Designing a minibinder against a mycobacterial NYN domain protein

How do you grip a surface where long, flexible, positively charged arginines sit beside an aromatic ring and a few greasy side chains? Charged groups pay to shed their water and need partners in return, while nonpolar ones need a close fit. That is the problem posed by this site on an NYN domain-containing protein from Mycobacteriales.

Target sequence: MTTTPIASVKAGRHRCTRPRTLHLIDLENLLGGRIDPHAVATLWNHYRELTAMRWDDHVIVAVSRRHALDTFTALPATVQRVVGPNSPDGADHALLDAIDIDWAARRFGQVIVATGDHIFTDTARRLAATGLQLVQVLGLGYTATDLYHQCPTQLHLPTPRRRAPHPVAAAAAA

Starting binder, 66 residues: MERYLFEYNDYNILVEIEELGSGSVLLHYFARRSDDDDFGVEVSEVTEYVDFDDADLDKVIEAVES

In silico complex, binder last:
Amino acid sequence: MTTTPIASVKAGRHRCTRPRTLHLIDLENLLGGRIDPHAVATLWNHYRELTAMRWDDHVIVAVSRRHALDTFTALPATVQRVVGPNSPDGADHALLDAIDIDWAARRFGQVIVATGDHIFTDTARRLAATGLQLVQVLGLGYTATDLYHQCPTQLHLPTPRRRAPHPVAAAAAA
Amino acid sequence: MERYLFEYNDYNILVEIEELGSGSVLLHYFARRSDDDDFGVEVSEVTEYVDFDDADLDKVIEAVES
């Protein structure tokens, strides 16, 4: 038996039935490895519109150390910023380490997995197993089949469809 | 989890009530000025009973502005 609250002062207040959304953003994947402040700002504006982002959502953005300054100066101060080492997948692992599955299930009703990178597949599966609604956002990076199928819904950022970027081309565009 | 969304003193307020078991609850307050277009600020409180009034909301607003 749960204890009964002494008093409720919720009368006359609007009950909100729309749950909060957790946004997990692998920015390097969405931008296809091309990171500069203009690209980040443009992506951010498109992302907010695409996902109908609300003021009470929670956003976690992960990047490798070499991209932190260019990324974080283009994002709102309230975005949770996670920095990984410059090693391969360093940003991805930092993002995965920032996720507490039980916390996400308690505080949110929807998780947006903004990446195509297969390294997120197991975490997406675990999030889905808690009953969270999964939505995938796809950008310029490659899209792994197992992650794609783990998410029942996909949204595509309004960038031109491209083949996977070559490392030289991504560096040259900066 | 119960959620209440309302305006108070030019702020948008969201209150989430998370039951922790054994009669304890955690109140999560999110507040943003109604004319702001950025994210809200979260303030959390642990209470034995669900009870909040204008004094509690005033403290939340003060914490957000500080």
């Amino acid at each position: 038996m749960t204890t009964t609250p002494i008093a409720s002062v919720k009368a006359g207040r609007h009950r909100c039935t729309r749950p909060r959304t957790l946004h997990l953003i692998d920015l390097e994947n969405l931008l296809g490895g091309r990171i500069d402040p203009h690209a980040v700002a443009t992506l951010w504006n498109h992302y907010r519109e695409l996902t109908a982002m609300r003021w009470d959502d929670h956003v976690i953005v992960a990047v490798s150390r070499r991209h932190a300054l260019d990324t974080f100066t283009a994002l709102p101060a309230t975005v949770q910023r996670v920095v990984g080492p410059n090693s391969p997948d360093g940003a991805d692992h930092a993002l995965l380490d920032a996720i507490d599955i039980d916390w996400a299930a308690r505080r949110f009703g929807q998780v947006i997995v903004a990446t195509g990178d297969h390294i997120f597949t197991d975490t997406a599966r675990r999030l889905a197993a808690t009953g969270l609604q999964l939505v995938q956002v796809l950008g310029l990076g490659y899209t792994a089949t197992d992650l794609y199928h783990q998410c029942p819904t996909q949204l595509h950022l309004p960038t031109p469809r491209r083949r996977a970027p070559h490392p030289v081309a991504a560096a040259a565009a900066a | 989890m119960e959620r209440y969304l309302f305006e108070y003193n030019d702020y948008n307020i969201l209150v989430e009530i998370e039951e922790l078991g054994s009669g304890s609850v955690l109140l999560h307050y999110f507040a943003r000025r109604s004319d702001d277009d950025d994210f809200g600020v979260e303030v959390s409180e642990v209470t034995e009973y669900v009870d909040f009034d204008d004094a509690d909301l005033d403290k939340v607003i003060e914490a957000v502005e500080s």

All structures and outcomes here are computed rather than measured, with each swap's effect inferred from how a model rates the predicted interface.

The starting binder pairs its first strand with the target's backbone at His14 and Cys16. Its sheet faces the target's Arg20, Trp55, Arg106 and Arg107, and a loop reaches toward the target's Trp44. This is the initial working design, and every swap is on the binder.

All told, the E42Y variant is predicted to bind the target no differently, so the working design stays. Glu42, on the binder's fourth strand, forms a salt bridge with the target's Arg107, while tyrosine finds no lasting partner. With small contact gains and losses elsewhere, that bridge looks dispensable here.

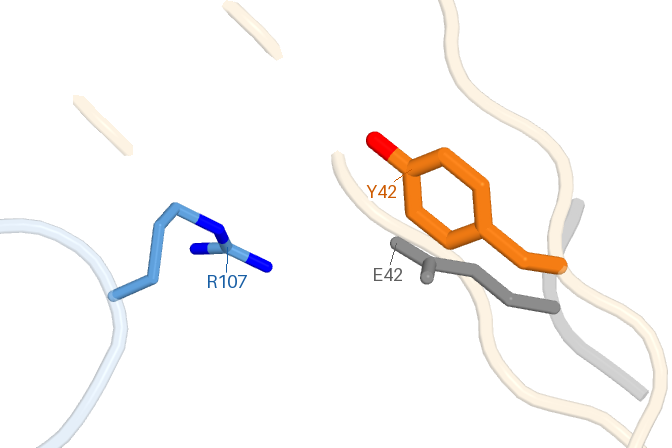
E42Y beside the target's Arg107, with the old side chain gray, the new one orange and target residues blue. The close-ups each come from a single predicted structure, whose polar contacts are dashed; the description keeps to bonds found in a majority of the models.

It seems that the E16L plus F30L variant binds far less strongly than the working design in the model. The binder's Glu16 pairs with the target's Arg20 and Arg107, and its Phe30 rests against Arg20 and Trp55. Leucine offers neither the charge nor the ring, and the variant cannot be placed reliably. Either swap could be responsible.

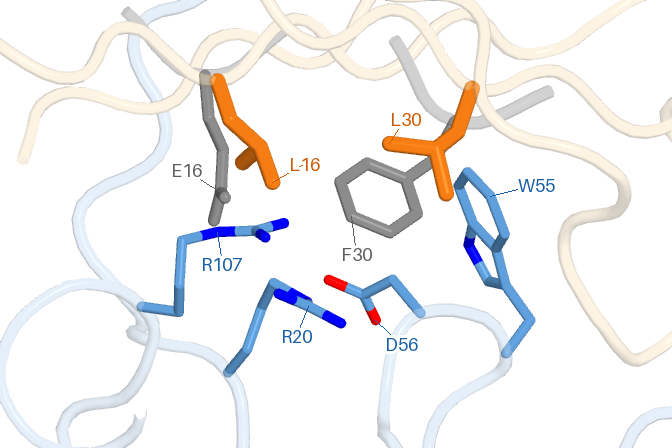
F30L and E16L overlaid on the earlier pose, with the target's Arg20, Trp55, Asp56 and Arg107.

Here's my read on L14E: probably a large loss in predicted affinity. Leu14, on the binder's second strand, lies against the target's Trp55 and Asp56. The variant has no dependable pose, but my inference is that a carboxylate is badly placed between an indole ring and another acid, however many arginines are nearby.

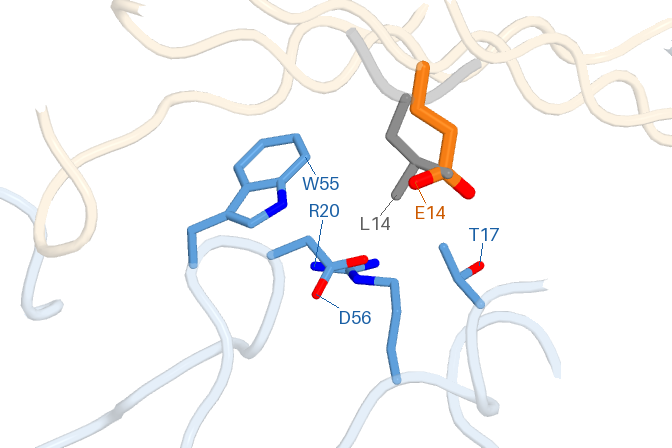
L14E among the target's Thr17, Arg20, Trp55 and Asp56.

Consider E42Q, which tends to worsen modelled binding. Glutamine keeps glutamate's shape but drops the charge that pairs with the target's Arg107, and the docking becomes uncertain. Blaming the salt bridge is tempting, but tyrosine loses it too at no apparent cost. The contacts don't explain the difference.

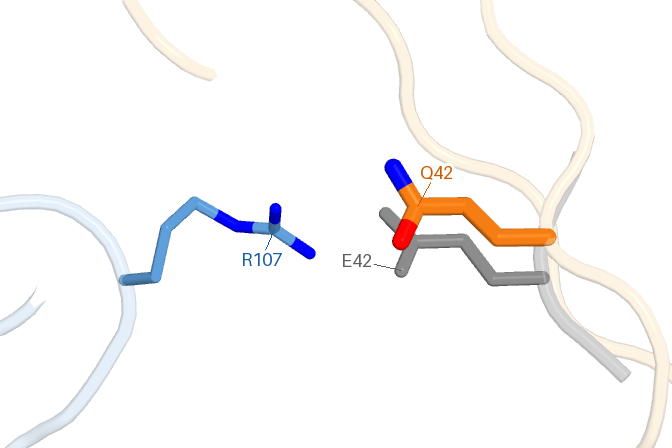
E42Q overlaid on the earlier pose, near the target's Arg107.

All told, the A31N plus R32K variant is predicted to bind much more weakly. On the binder's third strand, Ala31 only grazes the target's Trp55, while Arg32 leans on it. Lysine keeps the charge, and asparagine is generally a poor strand former, but with no settled pose I can't separate their effects.

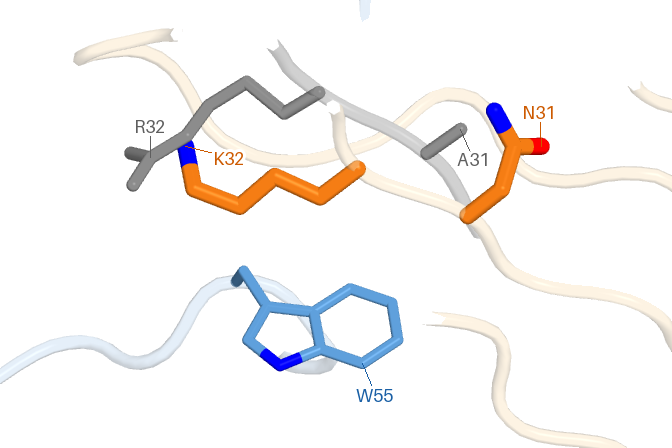
R32K and A31N beside the target's Trp55.

It seems that N12D with V50P leaves predicted binding far weaker than the working design's. The binder's Asn12 touches the target's Trp55, and its loop residue Val50 just brushes Ala7 and Lys10. One swap puts an acid beside the indole and the other restricts the backbone. No trustworthy complex emerges to show which matters.

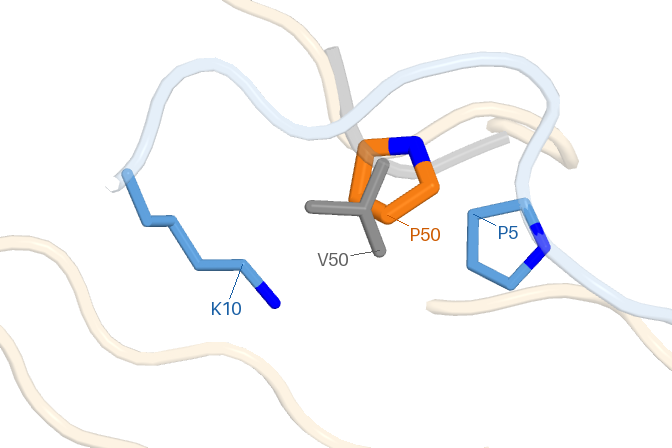
V50P overlaid on the earlier pose, near the target's Pro5 and Lys10.

Here's my read on R3F with I17L: probably a steep drop in computed affinity. The binder's Arg3 makes a backbone hydrogen bond to the target's Cys16 and lies against Cys16 and Pro19, whereas its Ile17 hardly reaches the target's Lys10. Phenylalanine could make the same backbone bond, so side-chain fit or the binder's own fold may be at issue. The variant's placement is too uncertain to tell.

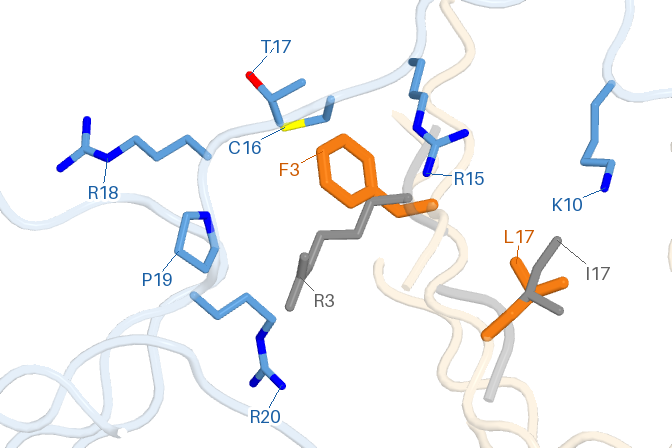
R3F and I17L overlaid on the earlier pose, with the target's Lys10 and Arg15 through Arg20.

Consider E16L, E18R and F39Y together, which tend to weaken predicted binding and leave the pose unresolved. The first two remove the binder's salt bridges from those positions to the target's Arg20, Arg107 and Arg106, and add a positive charge facing arginines. The third puts a hydroxyl on a ring nestled among the target's Trp44, Met53, Trp55, Val59 and Thr78. Any of them could contribute.

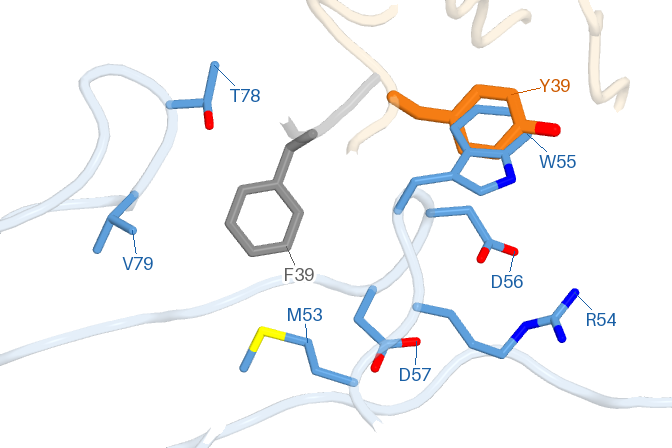
F39Y overlaid on the earlier pose, with the target's Met53 through Asp57, Thr78 and Val79.

All told, the E2G plus V50L variant is expected to bind more weakly. The binder's Glu2 forms salt bridges with the target's Lys10 and Arg15, which glycine cannot do, and glycine may also loosen the strand. Val50 makes little contact, so I suspect E2G, though the model offers no firm pose to check.

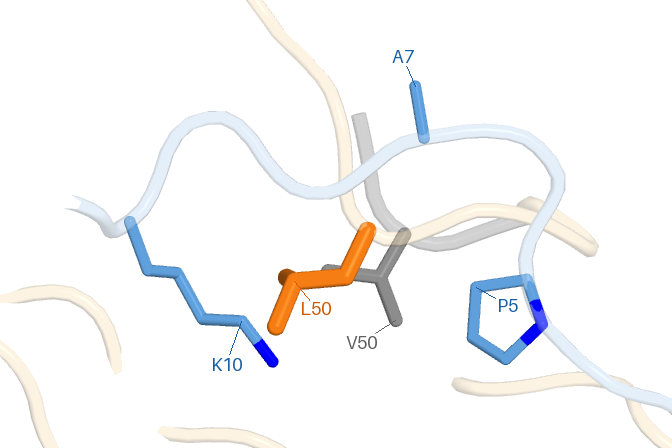
V50L overlaid on the earlier pose, near the target's Pro5, Ala7 and Lys10.

It seems that the L5S, L14D and E16D variant binds far less strongly than the working design, as modelled. The binder's Leu5 pairs through its backbone with the target's His14, Leu14 covers the target's Trp55 and Asp56, and Glu16 reaches Arg20 and Arg107. All three side chains shorten, and no reliable arrangement appears. An acid at position 14 echoes L14E, although it isn't isolated here.

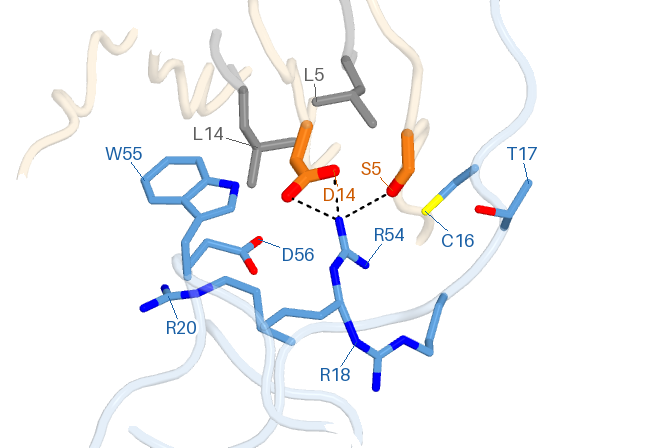
L14D and L5S, with target residues including Cys16, Arg20, Trp55 and Asp56.

Here's my read on R3D: probably a major loss of predicted affinity. Arginine's long chain lies along the target's Cys16 and Pro19, while the aspartate variant has no well-defined pose. Aspartate is short and disfavors strands, so it may upset both packing and backbone pairing. Along with R3F, this suggests a fussy position. So far, the working design is still the starting sequence.

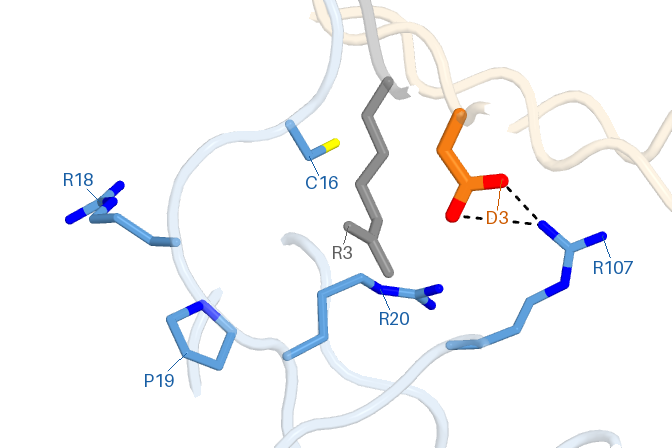
R3D with the target's Cys16, Arg18, Pro19, Arg20 and Arg107.

Consider E18D, F39L and V41H together, which tend to improve predicted binding. The binder's Asp18 keeps the salt bridge to the target's Arg106. Leu39 still sits among the target's Trp44, Met53, Trp55 and Val59 but lets go of Thr78, which is now touched by His41, where valine had no lasting contact. The binder's Met1 loses the target's Arg107. The pocket apparently accepts an aliphatic side chain, but no single swap earns the credit. All three enter the working design.

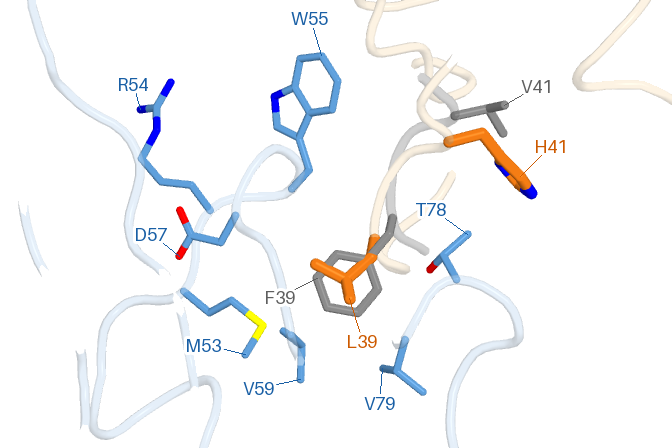
F39L and V41H, with target residues including Met53, Trp55, Val59 and Thr78.

All told, the F30I variant is predicted to bind more strongly and becomes the working design. Isoleucine touches the same target residues as phenylalanine: Arg20, Trp55 and Asp56. The changes are around it. The binder's Leu14 gains the target's Arg20, and its Met1 and Asp18 engage Arg107, while its His28 and Glu42 release that arginine and its Glu2 stops packing against Arg15. I infer that a compact, strand-friendly side chain lets the surfaces settle differently. Leucine, tried only alongside E16L, offers no clean comparison.

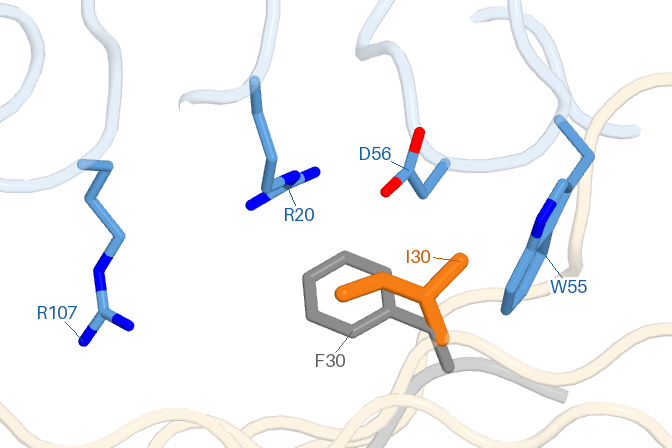
F30I with the target's Arg20, Trp55, Asp56 and Arg107.

It seems that Y4H, E7R and R32A together put modelled binding far below the working design's. The binder's Tyr4 lies against the target's Arg13 and Arg15 and hydrogen-bonds to the latter, Glu7 skims the target's Gly12, and Arg32 covers Trp55. The variant shrinks two contacting side chains and brings positive charge toward a basic loop. Its position is uncertain, and so is the culprit.

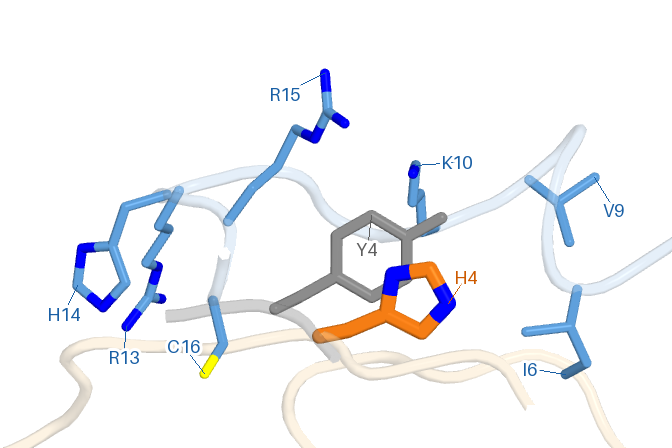
Y4H, with target residues including Lys10, Arg13, His14 and Arg15.

Here's my read on R32K with V50P: probably a gain in predicted affinity, and both join the working design. Lysine keeps arginine's contact with the target's Trp55. Proline gives up valine's faint touch on the target's Pro5 and Ile6, while the binder's Phe52 gains the target's Arg13, perhaps because the loop is reshaped. Both swaps appeared earlier in poorly rated pairs. That casts suspicion on their partners, A31N and N12D, although the background has changed since.

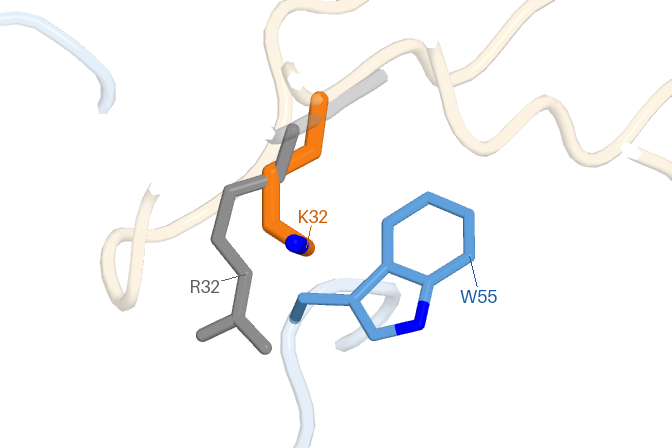
R32K beside the target's Trp55.

Consider D18W, which tends to worsen predicted binding severely. The binder's Asp18 pairs with the target's Arg106 and Arg107. Tryptophan can stack on arginine in principle, but here it holds no steady contact and the binder docks differently. The acid probably helps anchor the pose, and the working design keeps it.

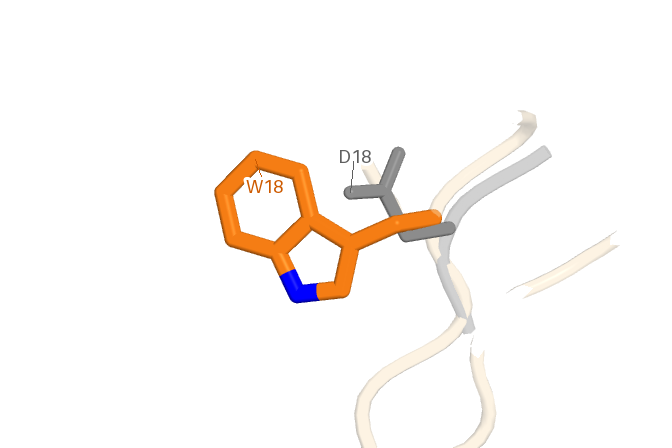
D18W with the old binder overlaid on the new pose and no target residues drawn.

All told, the F6Y plus I30Q variant is computed to bind much more weakly. The binder's Tyr6 meets the target's Arg13 as phenylalanine does. Gln30 keeps touching the target's Trp55 and Asp56 and adds hydrogen bonds to Arg20 and the backbone of Trp55 and Asp57. Meanwhile, the binder's Leu14 shifts from the target's Cys16 and Asp56 to Trp55, and its Asp38 leaves Pro76. The new bonds may not repay the cost of burying an amide, though F6Y could share the blame.

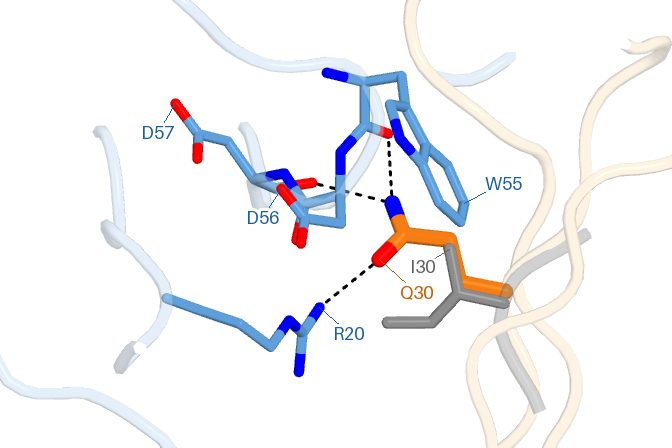
I30Q with the target's Arg20, Trp55, Asp56 and Asp57.

It seems that the D18E, D38E and E42I variant binds less strongly than the working design in the prediction. The binder's Glu18 keeps the bridges to the target's Arg106 and Arg107, but Glu38 only grazes the target's Pro76, which aspartate rests against. In the working design, Glu42 now pairs with the target's Arg20 and hydrogen-bonds to His58, whereas isoleucine merely brushes His58. That loss is a plausible cause, but it isn't tested alone.

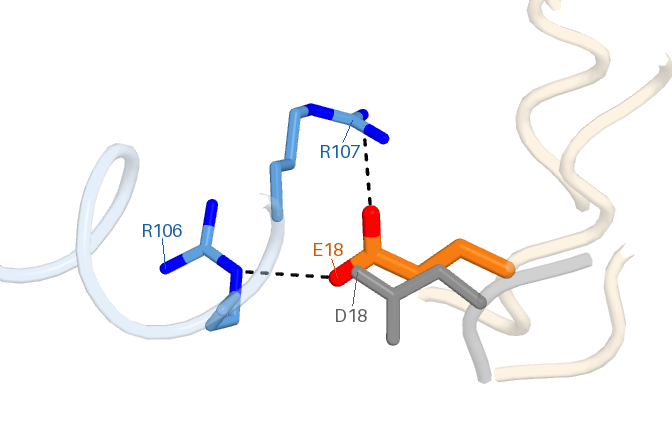
D18E facing the target's Arg106 and Arg107.

The best design overall carries E18D, F30I, R32K, F39L, V41H and V50P. It is predicted to bind far better than the start, with a confidently modelled interface.

Final binder: MERYLFEYNDYNILVEIDELGSGSVLLHYIAKRSDDDDLGHEVSEVTEYPDFDDADLDKVIEAVES

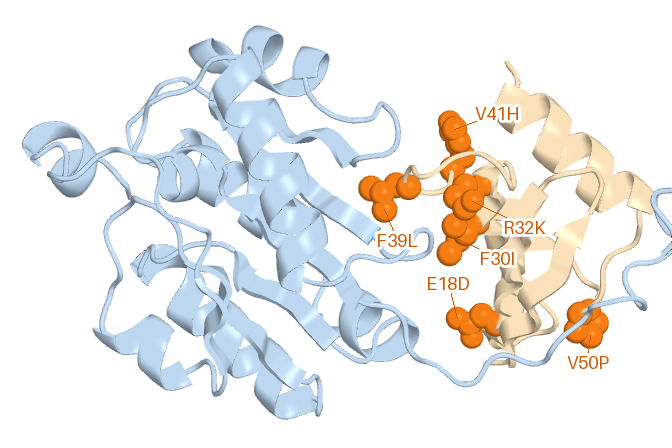
The final complex, with the target pale blue, the binder pale orange and side chains that differ from the start as orange spheres.

So what does this target want? The predictions favor largely nonpolar cover around its Trp55, from the binder's Leu14, Ile30 and Leu39, with neutral Asn12 and the long chain of Lys32 alongside. Leu39 also reaches the target's Trp44, Met53 and Val59, and His41 meets its Thr78. Backbone bonds run from the binder's Arg3, Leu5 and Gly40 to the target's Cys16, His14 and Trp55, while the aromatic Tyr4, Phe6 and Phe52 lie against the target's Arg13.

They also favor acids placed where the target's arginines can reach them: Glu16 for Arg20 and Arg107, Asp18 for Arg106 and Arg107, and, less certainly, Glu42 for Arg20. The clearest things to avoid are an acid at binder position 3 or 14, tryptophan at 18 and, on the starting background, glutamine at 42. Evidence from combined swaps also argues against removing the acid at 16 or making position 30 polar. Although the target is rich in arginine, the predictions reward negative charge only in particular places.